The target is a CheW-like domain-containing protein from Pseudomonadota.

Target sequence: MIRLVLLKVDGQTYALHLEAVDRILRMVEVTPLPGAPDVVEGVVNIQGEVVPVVSIRRRLGLTHRAVGVSDSLVVARARTRRLAIIAESVLGVVERPADAVVSTSDIARGIQHIEGVLKTSDGLVLIHDLDRFFSPEEEQSLDLALERG

Starting antibody Fv, with heavy (HC) and light (LC) chains each numbered sequentially: VH: EVQLQESGPSLVKPSQTLSLTCSVTGDSNDNDFWSWIRKFPGNKLEYMGYIFLADMPFYHPSLKSRISITRDTSKNQYYLQLNSVTTEDTATYYCARPPTEYWGQGTSVTVSS VL: DIVLTQSPATLSVTPGDSVSLSCRASQSVGSALHWYQQKSHESPRLLIKYASDLESGIPSRFSGSGSGTDFTLSINSVETEDFGMYFCQQSDDPLQTFGGGTKLEIK

Predicted complex (target, then binder):
Amino acid sequence: MIRLVLLKVDGQTYALHLEAVDRILRMVEVTPLPGAPDVVEGVVNIQGEVVPVVSIRRRLGLTHRAVGVSDSLVVARARTRRLAIIAESVLGVVERPADAVVSTSDIARGIQHIEGVLKTSDGLVLIHDLDRFFSPEEEQSLDLALERG
Amino acid sequence: EVQLQESGPSLVKPSQTLSLTCSVTGDSNDNDFWSWIRKFPGNKLEYMGYIFLADMPFYHPSLKSRISITRDTSKNQYYLQLNSVTTEDTATYYCARPPTEYWGQGTSVTVSS
Amino acid sequence: DIVLTQSPATLSVTPGDSVSLSCRASQSVGSALHWYQQKSHESPRLLIKYASDLESGIPSRFSGSGSGTDFTLSINSVETEDFGMYFCQQSDDPLQTFGGGTKLEIK
Repeated sequence: MIRLVLLKVDGQTYALHLEAVDRILRMVEVTPLPGAPDVVEGVVNIQGEVVPVVSIRRRLGLTHRAVGVSDSLVVARARTRRLAIIAESVLGVVERPADAVVSTSDIARGIQHIEGVLKTSDGLVLIHDLDRFFSPEEEQSLDLALERG
Repeated sequence: EVQLQESGPSLVKPSQTLSLTCSVTGDSNDNDFWSWIRKFPGNKLEYMGYIFLADMPFYHPSLKSRISITRDTSKNQYYLQLNSVTTEDTATYYCARPPTEYWGQGTSVTVSS
Repeated sequence: DIVLTQSPATLSVTPGDSVSLSCRASQSVGSALHWYQQKSHESPRLLIKYASDLESGIPSRFSGSGSGTDFTLSINSVETEDFGMYFCQQSDDPLQTFGGGTKLEIK
């Protein structure tokens, strides 16, 4: 069984593994981070830790939208760092057998940050792999920007 | 073996707050979440909501203004509060996690003056 | 909300009869539909998970079928212990919902 947190971004539903999510917070003011990759909105302080805030919209090349006060901040762990993901809303949790997920190896090799696809009542849900969210170039740029800040 | 037991008052007056406790014993996954479900007279079941992560609730939209679900992980207990009750809140209340076999025995709550 | 409509509301049978209970969803739930039995003064008992997966300890006379919007619970040769309420439930959406139930009663 896999458990997924469903997020709404730009009218579409995306998912993260529940095990990767630490907390869900109300949106707070984001501090800009000069030199950071385009997918990084900035940083926030979470219990003394500087956490990059990332945009699924920017990762997918969607139209830019100003961060809303009613948005949610999904704090999650990737292999190398914690991230905070902006979501317009958190729709809840679903549980599925692992074989209900169609692997991206069966669909497209060019979608590096998408782990697989789940079919739901509202359509297809893309399951994001946070460990692959950044390219190596983006990781380097983010590391440099965080050192200057 | 995982066991669940609801506890709380069996009679509540209209306009008051209904407060119930779900105690979970036996082996459980710390990442699991437990739901509150109620069965009305006439056998209609309603999924009221659940809490996941430490403090992230999910509520049925019709109850959002009146419901609170919280947990105490040190006691492995889950709590339901339902504010401003009416006679229409008379039901048997269960803690459970559908679609699993794990259901409490249920506690009957009557709302009447 | 995903509405689950169960039919018939009541089914009167003699032990030994075979029966089918229907659950229809207002939109596709894939295979995320489950069946419960509830006898008087008891908690719901899970019978079938994910449309057709029989739970451990449930007699093989119970079976489930369907996908999308139309689902069926079948009981082959009803026994006296089978009388009671039967509910379907969907978990495709985070807002899980239950059907209105079918009462299986002795004729």

All structures and binding changes here are computed predictions, with nothing measured in a lab.

## Design 1: CDR-L3

Problem: Would LC P94V be expected to raise or lower binding? The proline packs against target L6 and the L91–V94 strand.

Solution: Lower it, most likely. Valine retains only target G92, so lost packing probably explains the drop in this background.

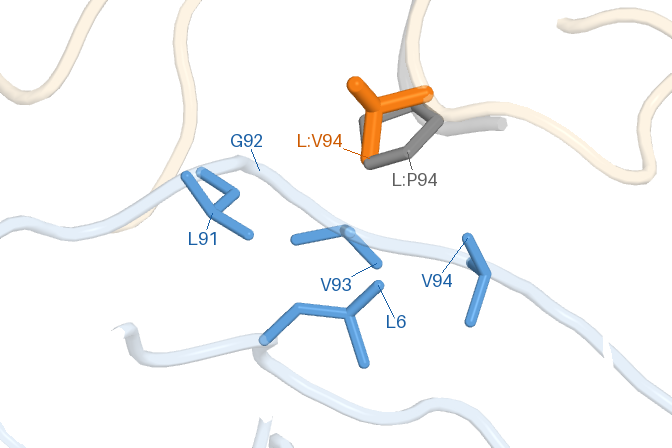
LC P94V beside target L6 and L91–V94, with the old side chain gray, the new orange and the target blue. Only one of the repeated predictions is pictured each time, with dashes for its possible hydrogen bonds; the text follows the consensus of the predictions, so the two can differ.

## Design 2: CDR-L1

Problem: Is LC A32N expected to keep, gain or lose binding? The alanine only grazes target R96.

Solution: Likely to gain, making this the running best. The longer, polar asparagine rests against R96, apparently outweighing a lost hydrogen bond between LC D92 and target S121.

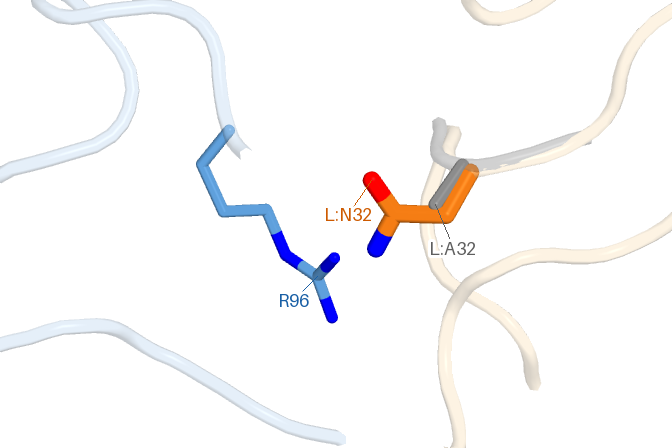
LC A32N beside target R96.

## Design 3: CDR-H2, L1 and L3

Problem: If the running best acquires HC L53V + LC N32W + LC D92W, which way does predicted binding move? The leucine packs against target L18, V21, R23 and I24. Both LC residues contact target R96, the aspartate through a salt bridge and a backbone hydrogen bond.

Solution: Sharply downward. Valine hardly reaches its patch. Both tryptophans lie against R96, but the salt bridge disappears, and LC Y50 loses target E95 and P97. Bulk may be a poor substitute for charge pairing here.

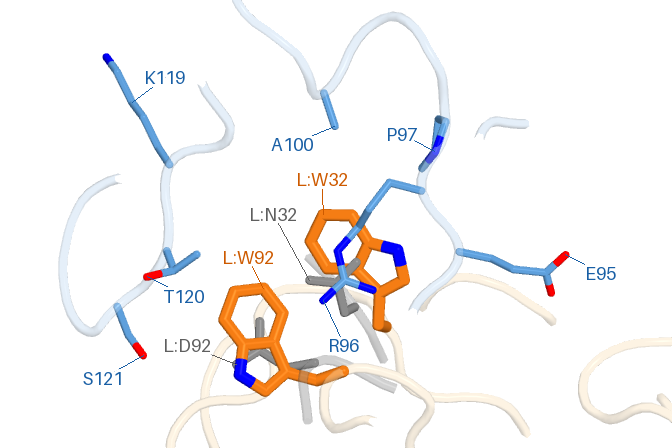
LC D92W + LC N32W near target R96, P97 and T120.

## Design 4: CDR-H2 and L2

Problem: Would HC L53F + HC F58R + LC Y50R be expected to raise or lower binding? HC L53 covers the target's L18 patch, and HC F58 brushes target L91 and G92. LC Y50 packs against target M1 and P97 and hydrogen-bonds to E95's backbone.

Solution: Lower it, most likely. HC F53 still packs and HC R58 bonds to target V90's backbone, but LC R50 sits near the positive target R96. Repulsion is one plausible cause.

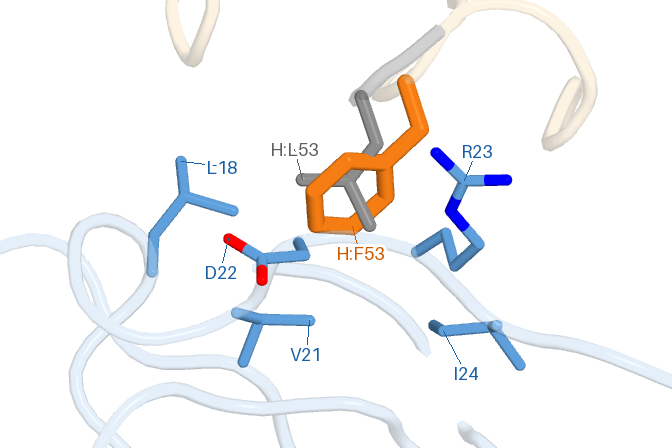
HC L53F beside target L18 and V21–I24.

## Design 5: CDR-H2

Problem: Is HC L53A expected to keep, gain or lose binding? The leucine contacts target L18, V21, R23 and I24.

Solution: Likely to keep it, leaving the running best in place. Alanine scarcely reaches these neighbours, but HC F52 picks up target V5 and LC N32 hydrogen-bonds to target R96, perhaps compensating.

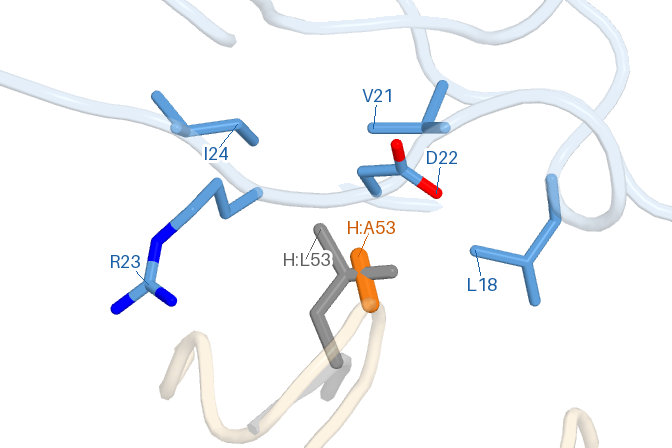
HC L53A beside target L18 and V21–I24.

## Design 6: CDR-H1 and L3

Problem: With HC F33Y + LC S91I + LC D92E, which way does predicted binding move? The phenylalanine packs against target L18 and V93. Both LC residues make backbone hydrogen bonds to target R96, and the aspartate adds a salt bridge.

Solution: Upward, and all three mutations carry forward. Tyrosine contacts target V93 and E95, while isoleucine preserves the backbone bond. Glutamate keeps both links to R96 and hydrogen-bonds to target S121. Its extra reach may help, though no mutation is tested alone.

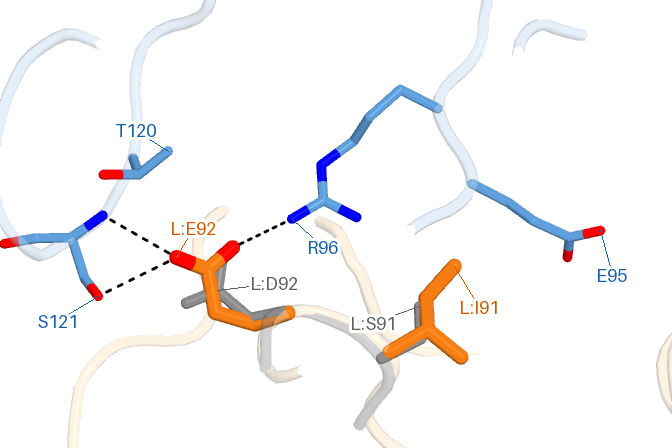
LC D92E + LC S91I near target R96 and S121.

## Design 7: CDR-H2, L1 and L3

Problem: Would HC L53H + LC S28T + LC P94H be expected to raise or lower binding? The leucine covers the target's L18 patch, the serine grazes target S121, and the proline packs against target L6, L91, G92 and V94.

Solution: Neither, most likely, so the running best stands. HC H53 hydrogen-bonds to the backbone of target L18 and V21, and LC H94 to that of target L91, possibly offsetting reduced packing. Threonine remains peripheral.

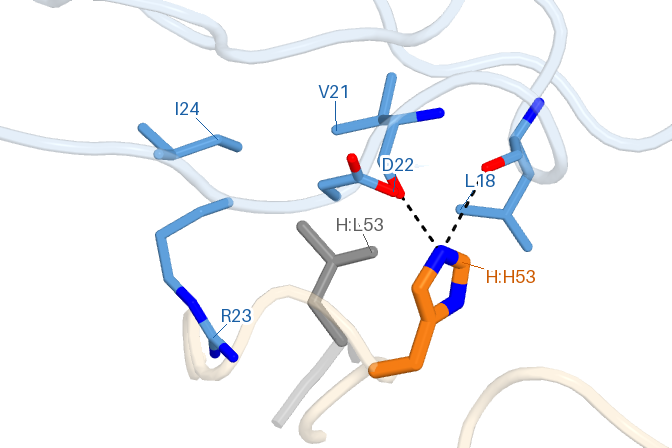
HC L53H beside target L18 and V21–I24.

## Design 8: CDR-H2, L1 and L3

Problem: Is HC F58L + LC S28H + LC P94T expected to keep, gain or lose binding? The phenylalanine and proline share target L91 and G92, while the serine skims target S121.

Solution: Likely to keep it, without displacing the running best. Leucine and histidine make little contact. Threonine packs against target L6, L91 and G92 and bonds to L91's backbone, perhaps balancing the lost ring.

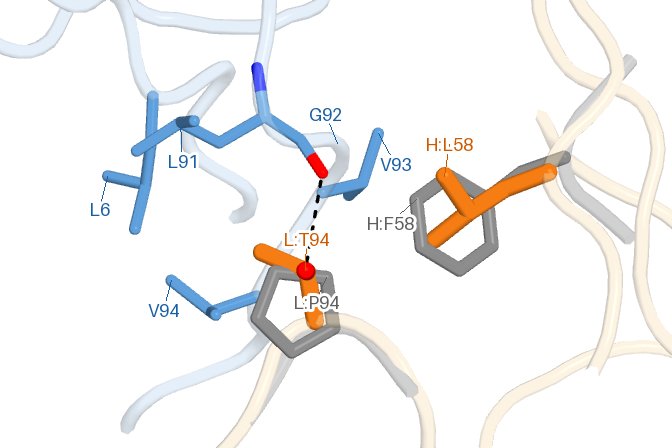
LC P94T + HC F58L beside target L6 and L91–V94.

## Design 9: CDR-L1, L2 and L3

Problem: If the running best acquires LC Q27E + LC Y50Q + LC P94Y, where does predicted binding go? LC Q27 grazes target S121, LC Y50 lies against target R96 and P97, and LC P94 meets target L6 and the L91 strand.

Solution: Far downward. LC E27 makes no lasting contact, LC Q50 loses R96, and LC Y94 loses L6. HC F58 also leaves target L91 and G92, suggesting that the new tyrosine crowds it.

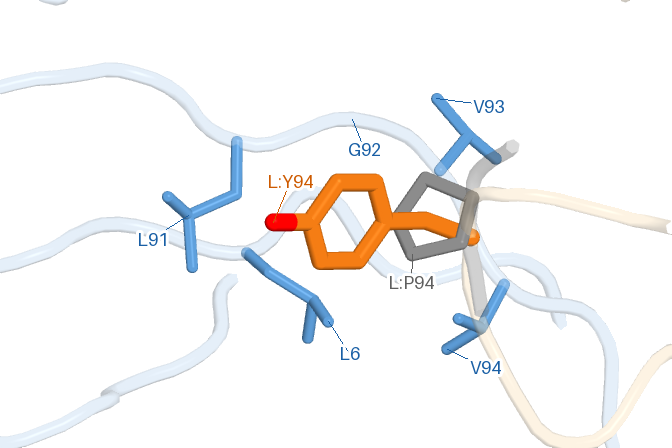
LC P94Y beside target L6 and L91–V94.

## Design 10: CDR-L3

Problem: Would LC E92K be expected to raise or lower binding? The glutamate pairs with target R96 and hydrogen-bonds to target S121.

Solution: Lower it, most likely. Lysine keeps the backbone bond to R96 and pairs with target D122, but forfeits the R96 salt bridge and the S121 bonds. The acid's partners appear more valuable.

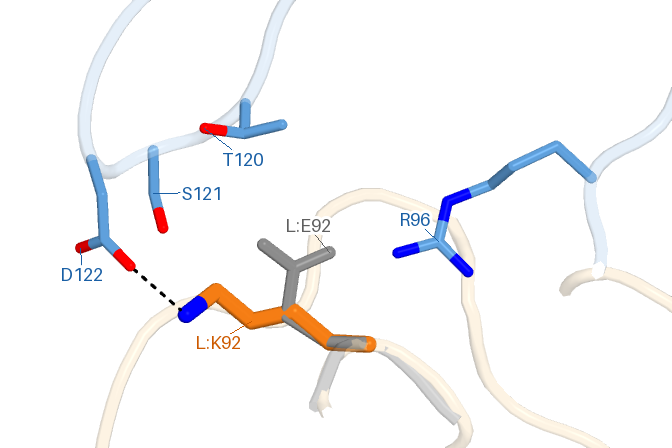
LC E92K near target R96, S121 and D122.

## Design 11: CDR-H2 and L2

Problem: Is HC Y50H + HC L53W + LC Y50E expected to keep, gain or lose binding? HC Y50 packs against target V93 and hydrogen-bonds to its backbone. HC L53 covers the target's L18 patch, and LC Y50 contacts target R96 and P97.

Solution: Likely to lose heavily. Histidine gives up the V93 bond, and glutamate touches only P97 despite its opposite charge to R96. Tryptophan retains L18 and bonds to target V21's backbone. Removing both tyrosines may be the main cost.

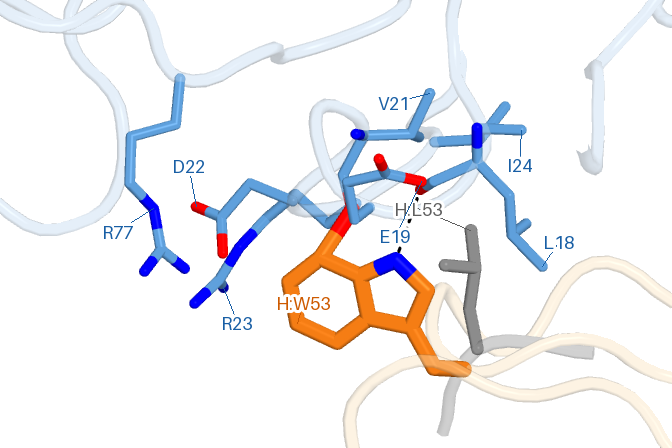
HC L53W near target L18, V21 and I24.

## Design 12: CDR-H2, H3 and L1

Problem: With HC Y50W + HC P98D + LC N32Y, which way does predicted binding move? The tyrosine holds target V93, the proline brushes target R3 and E95, and the asparagine rests against target R96.

Solution: Steeply downward. The modelled placement is too uncertain for contacts to explain why.

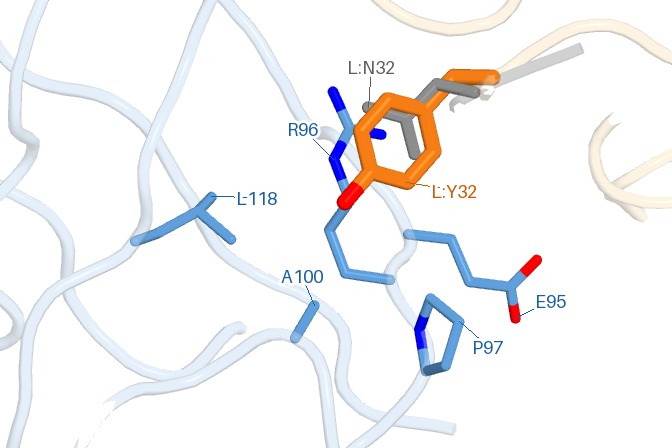
LC N32Y with target E95, R96 and P97.

## Design 13: CDR-H2 and L3

Problem: Would HC L53D + HC M56L + LC I91P be expected to raise or lower binding? HC L53 covers target L18, V21, R23 and I24, HC M56 also touches I24, and LC I91's backbone bonds to target R96.

Solution: Lower it, most likely. HC L56 and LC P91 preserve their contacts, but aspartate disengages and nearby packing thins. A negative charge may suit this largely hydrophobic patch poorly.

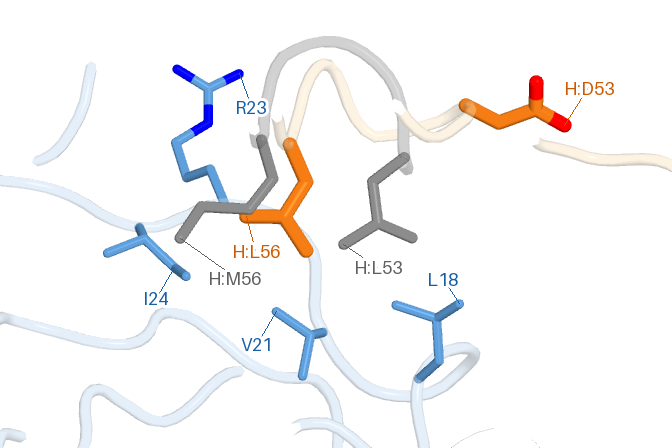
HC L53D + HC M56L near target L18, V21, R23 and I24, with the old binder overlaid on the new pose.

## Design 14: CDR-H1, H2 and L3

Problem: Is HC D32T + HC F58I + LC P94V expected to keep, gain or lose binding? The aspartate forms a salt bridge with target R3. The phenylalanine and proline share target L91 and G92, with proline also reaching target L6 and V94.

Solution: Likely to gain, and all three carry forward. Threonine surrenders the salt bridge, while HC N31 gains a backbone bond to R3. Isoleucine contacts G92, and valine packs against L6, L91 and G92, more than in design 1. A smaller neighbour at HC 58 may let valine settle, but the background differs elsewhere too.

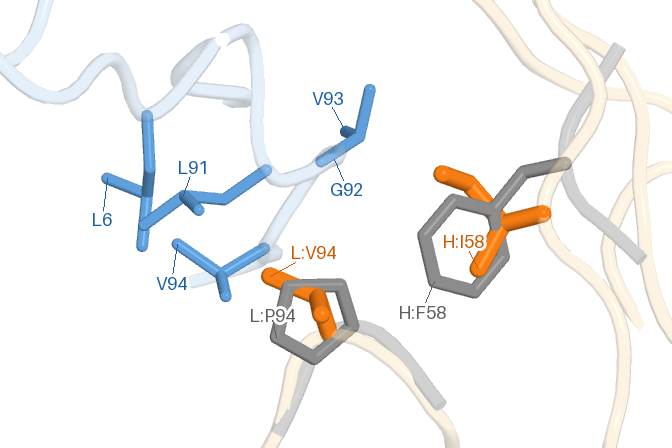
LC P94V + HC F58I beside target L6 and L91–V94.

## What this target wants

The best design overall combines HC D32T + F33Y + F58I with LC A32N + S91I + D92E + P94V. It is predicted to bind far better than the start, with a confidently modelled interface.

Final sequence: VH: EVQLQESGPSLVKPSQTLSLTCSVTGDSNDNTYWSWIRKFPGNKLEYMGYIFLADMPIYHPSLKSRISITRDTSKNQYYLQLNSVTTEDTATYYCARPPTEYWGQGTSVTVSS VL: DIVLTQSPATLSVTPGDSVSLSCRASQSVGSNLHWYQQKSHESPRLLIKYASDLESGIPSRFSGSGSGTDFTLSINSVETEDFGMYFCQQIEDVLQTFGGGTKLEIK

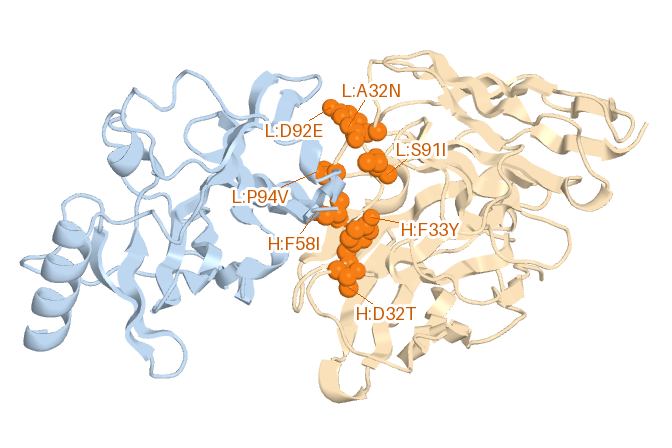
The final complex, target pale blue and binder pale orange, with mutated side chains as orange spheres.

Around target R96, the predictions favor an acid at LC 92, asparagine at LC 32, tyrosine at LC 50 and a backbone hydrogen bond from LC 91. Along the target's L91–E95 strand, they favor aromatics: HC Y50 and HC F52 against V93, and HC Y33 hydrogen-bonding to E95. LC 94 suits a compact side chain, with valine depending on context.

HC L53 and HC M56 supply hydrophobic packing around target I24, although HC 53 tolerates alanine and, alongside other mutations, histidine. HC N31, P98 and E101 engage target R3.

The predictions disfavor lysine at LC 92. With less certainty, because these mutations come in groups, they also argue against replacing either chain's Y50, large aromatics at LC 32, 92 or 94, and aspartate at HC 53.